# Substitutions in a helical minibinder against Q9YDZ1

Target, UniProt Q9YDZ1: MVQGLPGEFEDYLYRVIASLYRYAERLVVVDYPSSPTRRSIDLIVSLPGSRVVLIKAIYDASLISKKEVEELSAVANSLGVSAVIIAERMGREDLLTGVVYDRYGVNMVNLETFENFVSGREEVYVTRYKDIYTVSISSEKLREKRLEKGLSLGHLAYMLKTSRKSIYEYERGVMSPSVEKAEKLVDILGEEILEPIDILTSPRKPVSKRDFDKPEEALVGEKLLELGFKVSHAKRTVVDLVAGRSGEEGVGSRIMIVVKRSREGRERMMSRIMKGVKMGSILSSSLYAVVNREEKSLIKDIDYTKTIVKDVREFINDVSRGRVEENEE

Starting binder, 95 residues: SPEELREAIERIYEAIRIVLEAWELEEQGRLEEAMEKYREAVRILEEVLKELEKVLPRIDSEEERKWVERVIEFLREAIELYLEFVEELEKQLGE

Modelled complex:
């Protein structure tokens, strides 16, 4: 039944938080916007090995739209971090433990699968693809083990009751076997042919920069793109812009920006700033607040050691000269 | 029409790039040239705004109408912002 909006969302999010608390080095709850079905990000976790993951946590993933998921993916890509959806079902279908699903190009798993993966208790090998379940196979190991057993493509195909072409395609990485065929392959060739899926990969979504939310945001975004940043404009989370750029040691610069909105009062702007500081802390990024000169007085009481307040000109001057203030630990 | 909206978007981004050029001129101390660039960007935005205001009453689709209204609001805010840049330069030059 698709009734459980307020209570079920909060209950499930708390279940995910309680579970992940045991494995995360740090965890930040992103509670903006207030509606769970309109948020692109619910949690940010730092896992051992300094892996940061943006998480959408929703019991029934059919209740989130393409816009929320694409924003999750774009933000993660711009910041150089991973994204995942944790859900128990998709409409009428329950998510199976040990299976990776896809929701608009983002990996989706149930909570038990995520726990087993991050704890190291279980690897994940199975993907739901076009209404069938397929198993991740190392093309290289498959060929190696077949040749060690002295089996031709045709002989192995006969044993699996499939075509030579299918075996060839498995060995080239073009196709993945069904669960049934993979079980037979493992019986014949051994478990070494299985290749674990890393569910925490960075998304590869093109960065969108052509949305018209606010002129200051558009100008800032275009300048950051000119400077070589990946930039994402966001509508469904605390910040309005995120930007990321690789550094010399593979650790790059991350910028998070709140832009004062038309008709936004002081209290609402301050609330977004405070929540953005929390998001930035786990990302090792300072928060910039971009406001008009005449509006700076609305936010003069903030703790500027955590937030950098600029008008558009000051911000562009700072980033053009490479003077992005460093986040203090 | 979709083509008219696409052309409007392209012109808006042209104006944004011109503002960035004005910024560079301003950093070089070429304030009069910067001011002229800011004014050029504003003229482009004013032209796009006028065109979209003429098209808005003829749009039947509620979704398309809301999109165009959002672009119009963006244009008004951008024009105001860039005119503030011009006013600041006028203070520096007129004194």

The site comprised the target's Arg210–Lys214 loop, the helix beginning at Pro215, and another helix bearing Arg313. Binder helix 1 stretched from target Phe212, across Leu219 and Glu222, to Ile316, and formed salt bridges with Arg313 and Arg321. Binder helix 3 covered target Pro215 and its neighbors. Residues with three-digit numbers are the target's, and the rest are the binder's unless stated.

Nothing was measured in a laboratory: the structures were predicted, and each effect was judged from the computed interface.

## Trial 1: Ile12Leu + Trp67Ala

In the starting design, Ile12 rested against target Phe212, while Trp67 only grazed Asp211. The variant scored below the start and was dropped. Neither new residue held a target contact, and Ile9 also lost Phe212. Looser packing around that ring may have been the cost, although the substitutions were not tested separately.

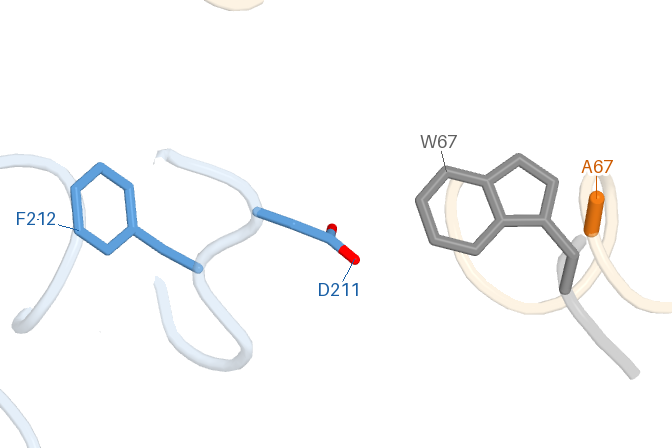
Trp67Ala near target Asp211 and Phe212, with the old side chain in gray, the new one in orange and target residues in blue. These views use one predicted model apiece and draw its polar contacts as dashes; the description keeps to bonds found in a majority of the models.

## Trial 2: Tyr13Thr + Ala78Met

Tyr13 lay against target Arg210, Phe212 and Glu222, and Ala78 against Pro215. The calculation disfavored this pair, so the start remained the running best. Thr13 hydrogen-bonded to Arg210 but no longer reached Phe212 or Glu222. Met78 added bulk without finding a new partner, and the Glu27 salt bridge to Arg321 disappeared. Either reduced coverage of Phe212 or crowding at Pro215 could explain the decline.

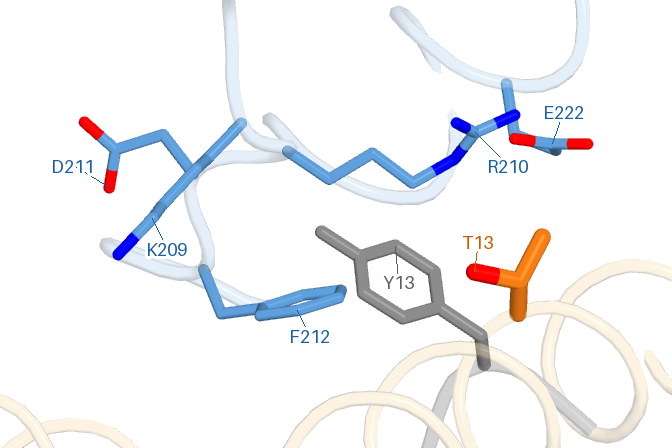
Tyr13Thr with target Lys209, Arg210, Asp211, Phe212 and Glu222.

## Trial 3: Trp67Ala + Glu88Met

Both original residues, on helix 3, made marginal contacts: Trp67 with target Asp211 and Glu88 with Arg313. This design was predicted to bind far better and became the running best. Met88 packed against Arg313, while Ala67 stayed clear of the target. Between them, Phe74 gained Asp213 and Leu81 gained Pro215. Methionine can lie along arginine's hydrocarbon stem, and removing tryptophan may have let the helix settle, but the gain could be assigned only to the pair.

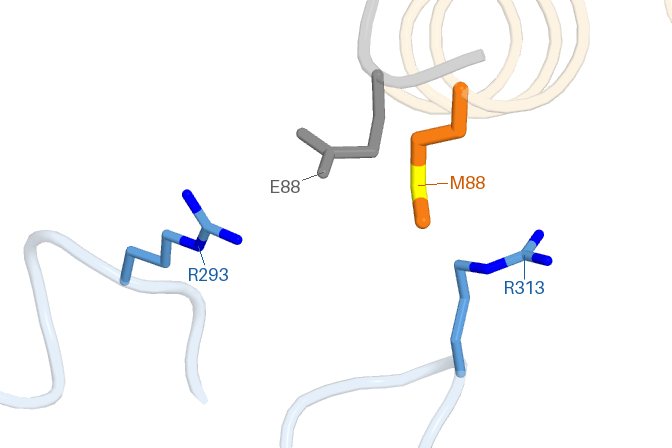
Glu88Met beside target Arg293 and Arg313.

## Trial 4: Ile16His + Trp23Thr + Arg70Tyr

Ile16 touched target Glu222, Trp23 covered Arg313 and Ile316, and Arg70 sat near the similarly charged Lys235. The result fell far below the running best and was discarded. The binder could no longer be placed reliably, so its contacts were uninformative. Making two hydrophobic positions on helix 1 polar plausibly disrupted its binding face.

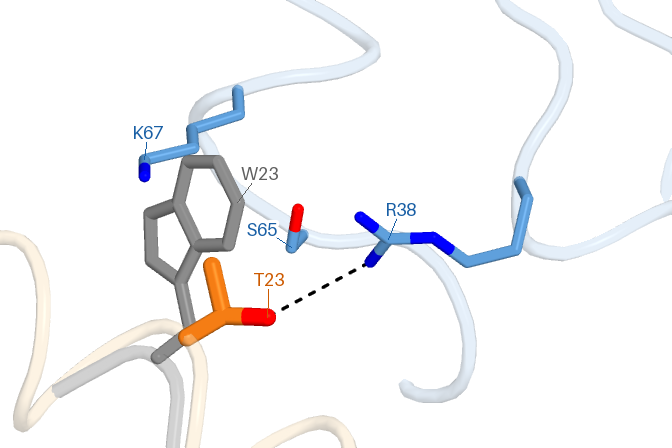
Trp23Thr, with the old binder overlaid on the new pose, near the target's Arg38, Ser65 and Lys67.

## Trial 5: Arg17Met + Trp23Phe

Arg17 had no consistent partner, whereas Trp23 leaned on target Arg313 and Ile316. Predicted binding was essentially unchanged, and the pair was not kept. Phe23 preserved those contacts and added Leu219, while Met17 merely brushed Glu222. A smaller aromatic ring thus seemed sufficient at position 23. Elsewhere, gains by Ile16 and Tyr82 may have offset losses by Leu20 and Phe74.

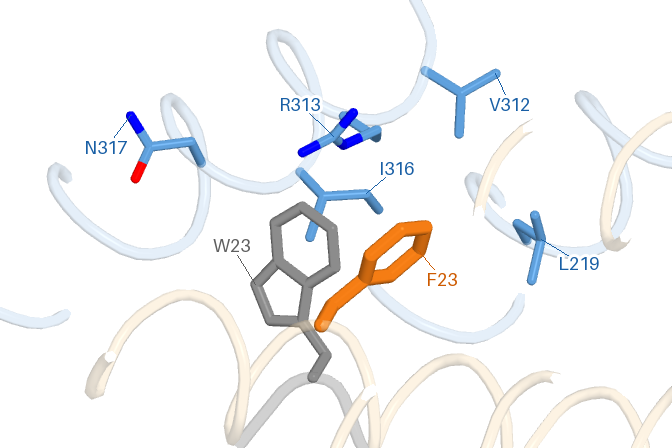
Trp23Phe among target Leu219, Val312, Arg313, Ile316 and Asn317.

## Trial 6: Ile16Leu + Glu26Tyr + Met88Asp

Ile16 contacted target Glu222, while Glu26 formed a salt bridge with Arg313 and Met88 packed against the same arginine. Strongly disfavored by the calculation, the variant was set aside. Its position on the target was uncertain. Tyrosine removed a complementary charge, and aspartate may have been too short to engage Arg313, though the altered branching at position 16 could also have contributed.

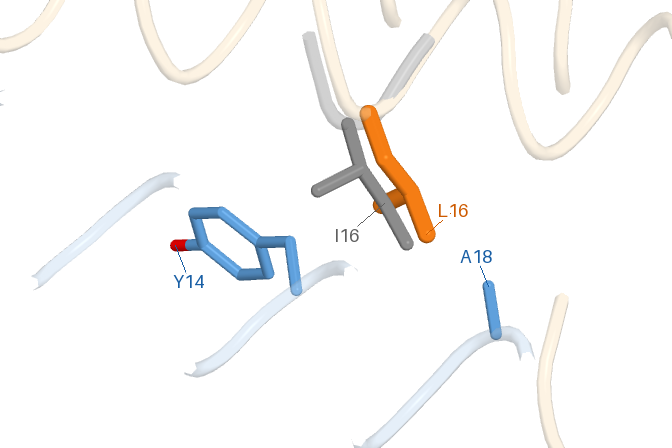
Ile16Leu, with the old binder overlaid on the new pose, near the target's Tyr14 and Ala18.

## Trial 7: Ile9Phe + Trp23Phe + Arg70Glu + Met88Glu

In the running best, Ile9 had no stable contact, Trp23 touched target Arg313 and Ile316, Arg70 lay near Lys235, and Met88 met Arg313. The combination scored slightly above that design and replaced it. Phe23 kept the tryptophan's partners, and the restored Glu88 formed salt bridges with Arg293 and Arg313. Phe9 and Glu70 made no lasting contacts, but the like-charge pairing with Lys235 was gone. Better charge matching was a plausible, unisolated cause.

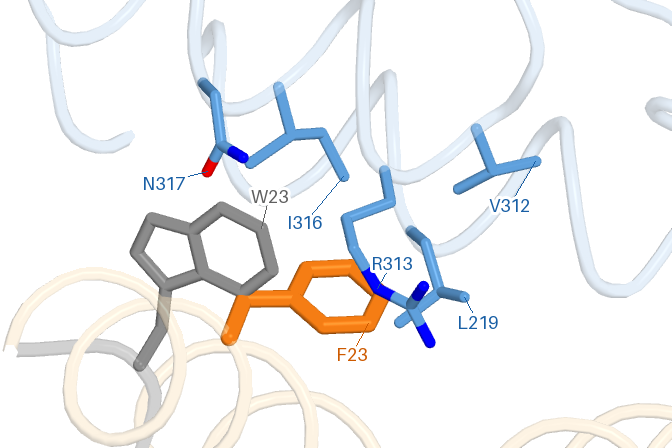
Trp23Phe with target Leu219, Val312, Arg313, Ile316 and Asn317.

## Trial 8: Phe9Ile + Val19Ile

Phe9 lacked a regular partner, and Val19 sat against target Leu219. The calculation showed no clear preference, leaving the running best in place. Ile9 reached Phe212 and Ile19 retained Leu219, while Phe85 lost Leu219 and Glu77 lost its salt bridge to Lys214. Position 19 apparently accommodated either branched hydrophobic residue.

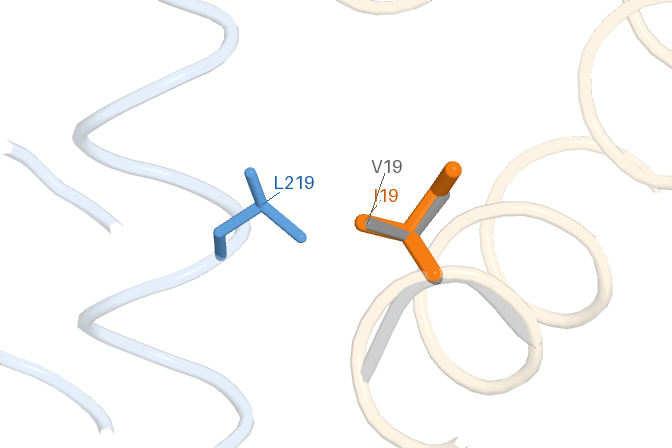
Val19Ile beside target Leu219.

## Trial 9: Leu25Arg + Lys66Glu

Neither Leu25 on helix 1 nor Lys66 on helix 3 engaged the target. The variant scored level with the running best and was not adopted. Arg25 and Glu66 likewise found no partners, which probably explains why their charges mattered little.

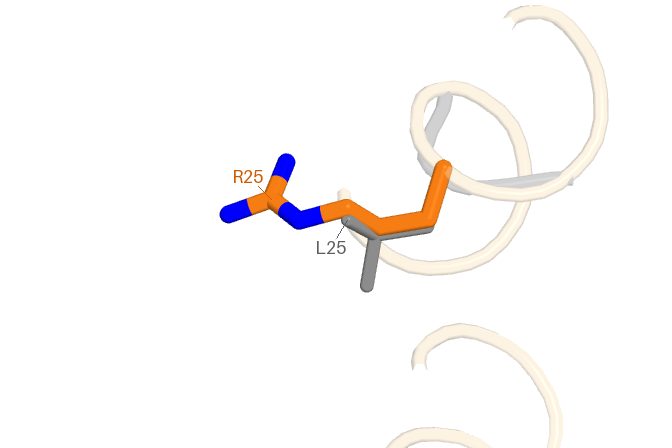
Leu25Arg, with no target residue near enough to draw.

## Trial 10: Ala67Tyr + Glu70Arg + Phe74Tyr

Ala67 and Glu70 made no persistent contacts, whereas Phe74 nestled among target Phe212, Asp213, Lys214, Pro215 and Ala218. Little changed in predicted binding, and the running best stood. Tyr74 retained only Phe212 and Pro215, Arg70 again approached Lys235, and Tyr67 stayed free. These seemingly poorer contacts did not explain the neutral result, which cautioned against giving the charge at position 70 much weight.

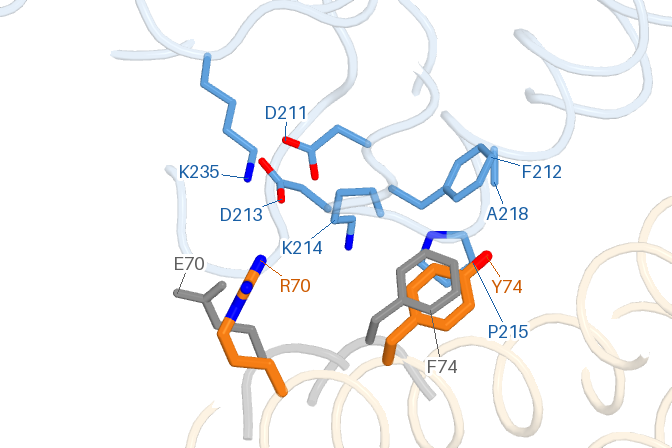
Phe74Tyr and Glu70Arg with target Asp211 through Pro215, Ala218 and Lys235.

## Trial 11: Phe9Ile + Glu21Arg + Leu25Arg + Ala67Glu

None of the replaced residues consistently touched the target. The calculation slightly favored this set, which became the running best. Arg21 formed a salt bridge with Glu226, despite lying near the positive Lys223, while the other new residues had no regular partners. Ile16 also gained Ala218, and Arg17 packed against Glu222. The new charge pair may have helped seat helix 1, but its contribution was not tested alone.

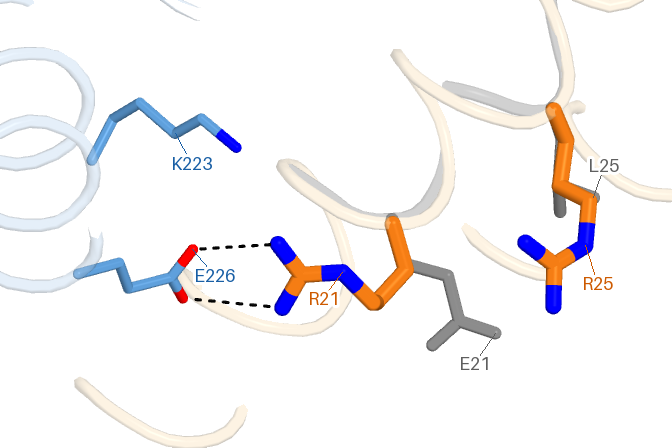
Glu21Arg and Leu25Arg with target Lys223 and Glu226.

## Trial 12: Glu27Tyr + Phe85Tyr

Glu27 hydrogen-bonded to target Asn317 and formed a salt bridge with Arg321, while Phe85 touched Leu219 and Val312. The variant was predicted to bind about equally well and was not carried forward. Tyr27 lay against Arg313 and Asn317 and hydrogen-bonded to the Arg313 backbone, and Tyr85 shifted onto Arg313. These interactions may have compensated for the lost salt bridge and hydrophobic contacts.

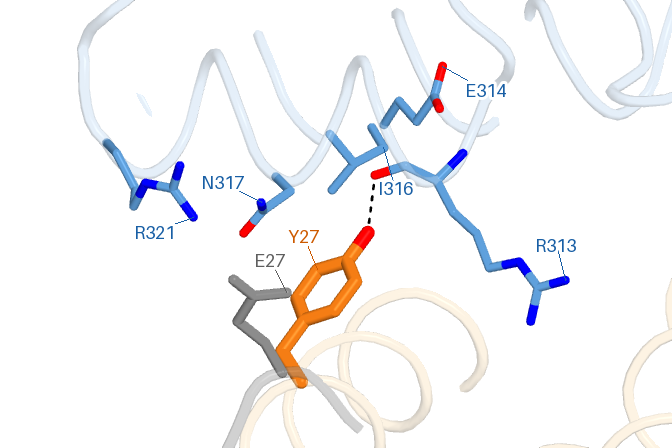
Glu27Tyr among target Arg313, Glu314, Ile316, Asn317 and Arg321.

## Trial 13: Arg6Glu + Lys66Glu

Arg6 and Lys66 both lacked stable target contacts. Reversing their charges was neither favored nor disfavored, so the running best was retained. The new glutamates also stayed off the target. Glu63 and Glu67 gained salt bridges with Lys209, perhaps too exposed to water to add much.

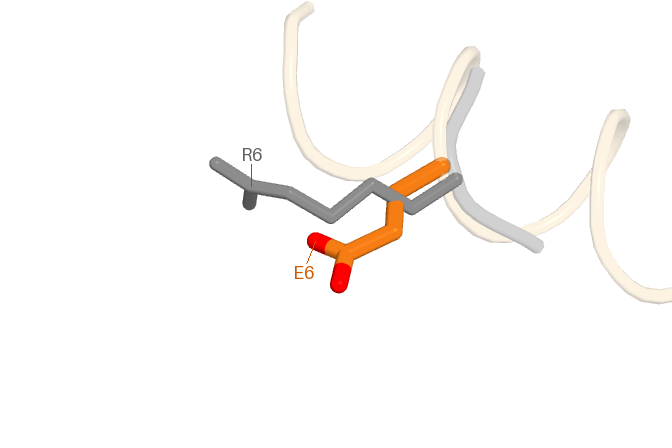
Arg6Glu, with no target residue close enough to show.

## Trial 14: Tyr13Leu

Tyr13 packed against target Arg210 and Phe212 and hydrogen-bonded to the Arg210 backbone. This single substitution scored about the same as the running best and was not kept. Leu13 held only Phe212, while Leu5 and Ile9 took up contact with Arg210. The hydrogen bond therefore appeared dispensable. Together with trial 2, where threonine lost Phe212, this suggested that hydrophobic reach to that ring mattered more.

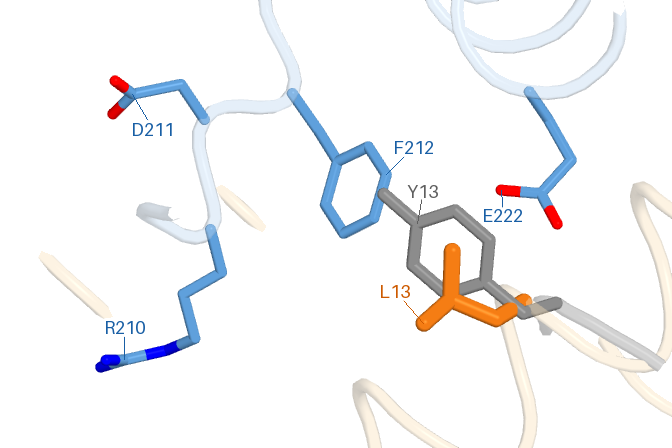
Tyr13Leu with target Arg210, Asp211, Phe212 and Glu222.

## Final design: Glu21Arg + Trp23Phe + Leu25Arg + Trp67Glu + Arg70Glu

The overall best came from trial 11: SPEELREAIERIYEAIRIVLRAFEREEQGRLEEAMEKYREAVRILEEVLKELEKVLPRIDSEEERKEVEEVIEFLREAIELYLEFVEELEKQLGE

It was predicted to bind far better than the start, with a confidently modelled interface. The large step came in trial 3, followed by slight gains in trials 7 and 11. Positions 9 and 88 ended with their original residues.

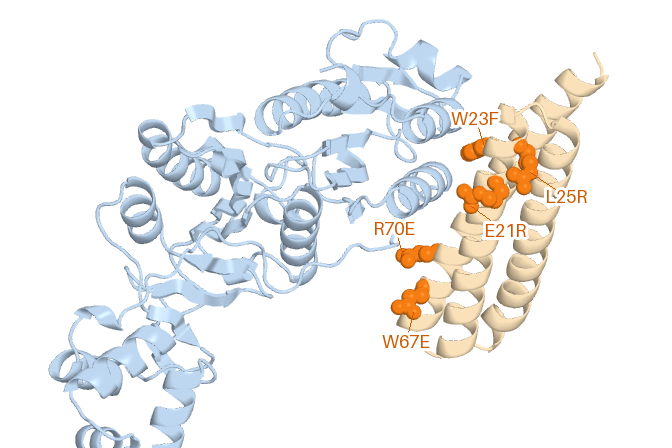
The final complex, with the target in pale blue, the binder in pale orange and side chains differing from the start as orange spheres.

## What the target wants from a binder

The predictions favored a hydrophobic face bordered by complementary charges. On binder helix 1, aliphatic Ile16, Val19 and Leu20 surrounded target Leu219. Tyrosine or leucine at position 13 reached Phe212, and phenylalanine or tryptophan at 23 covered Arg313 and Ile316. On helix 3, aromatic Phe74, small Ala78 and Leu81 enclosed target Pro215, while Phe85 met Leu219 and Val312.

Around that face, the favored design paired Glu26 and Glu88 with target Arg313, Glu27 with Arg321, Glu24 with Lys223, and Glu77 with Lys214. Arg17 and Arg21 answered the acidic Glu222 and Glu226. Methionine also served at 88 and tyrosine at 27, and every improved design had alanine or glutamate in place of Trp67.

The calculations argued against polar replacements at 16 and 23, against threonine at 13 alongside a bulky residue at 78, and against losing Glu26 while placing aspartate at 88 and leucine at 16. Each warning applied to a combination rather than a single substitution. Charge changes at the non-contacting positions 6, 25 and 66 offered no clear predicted benefit by themselves.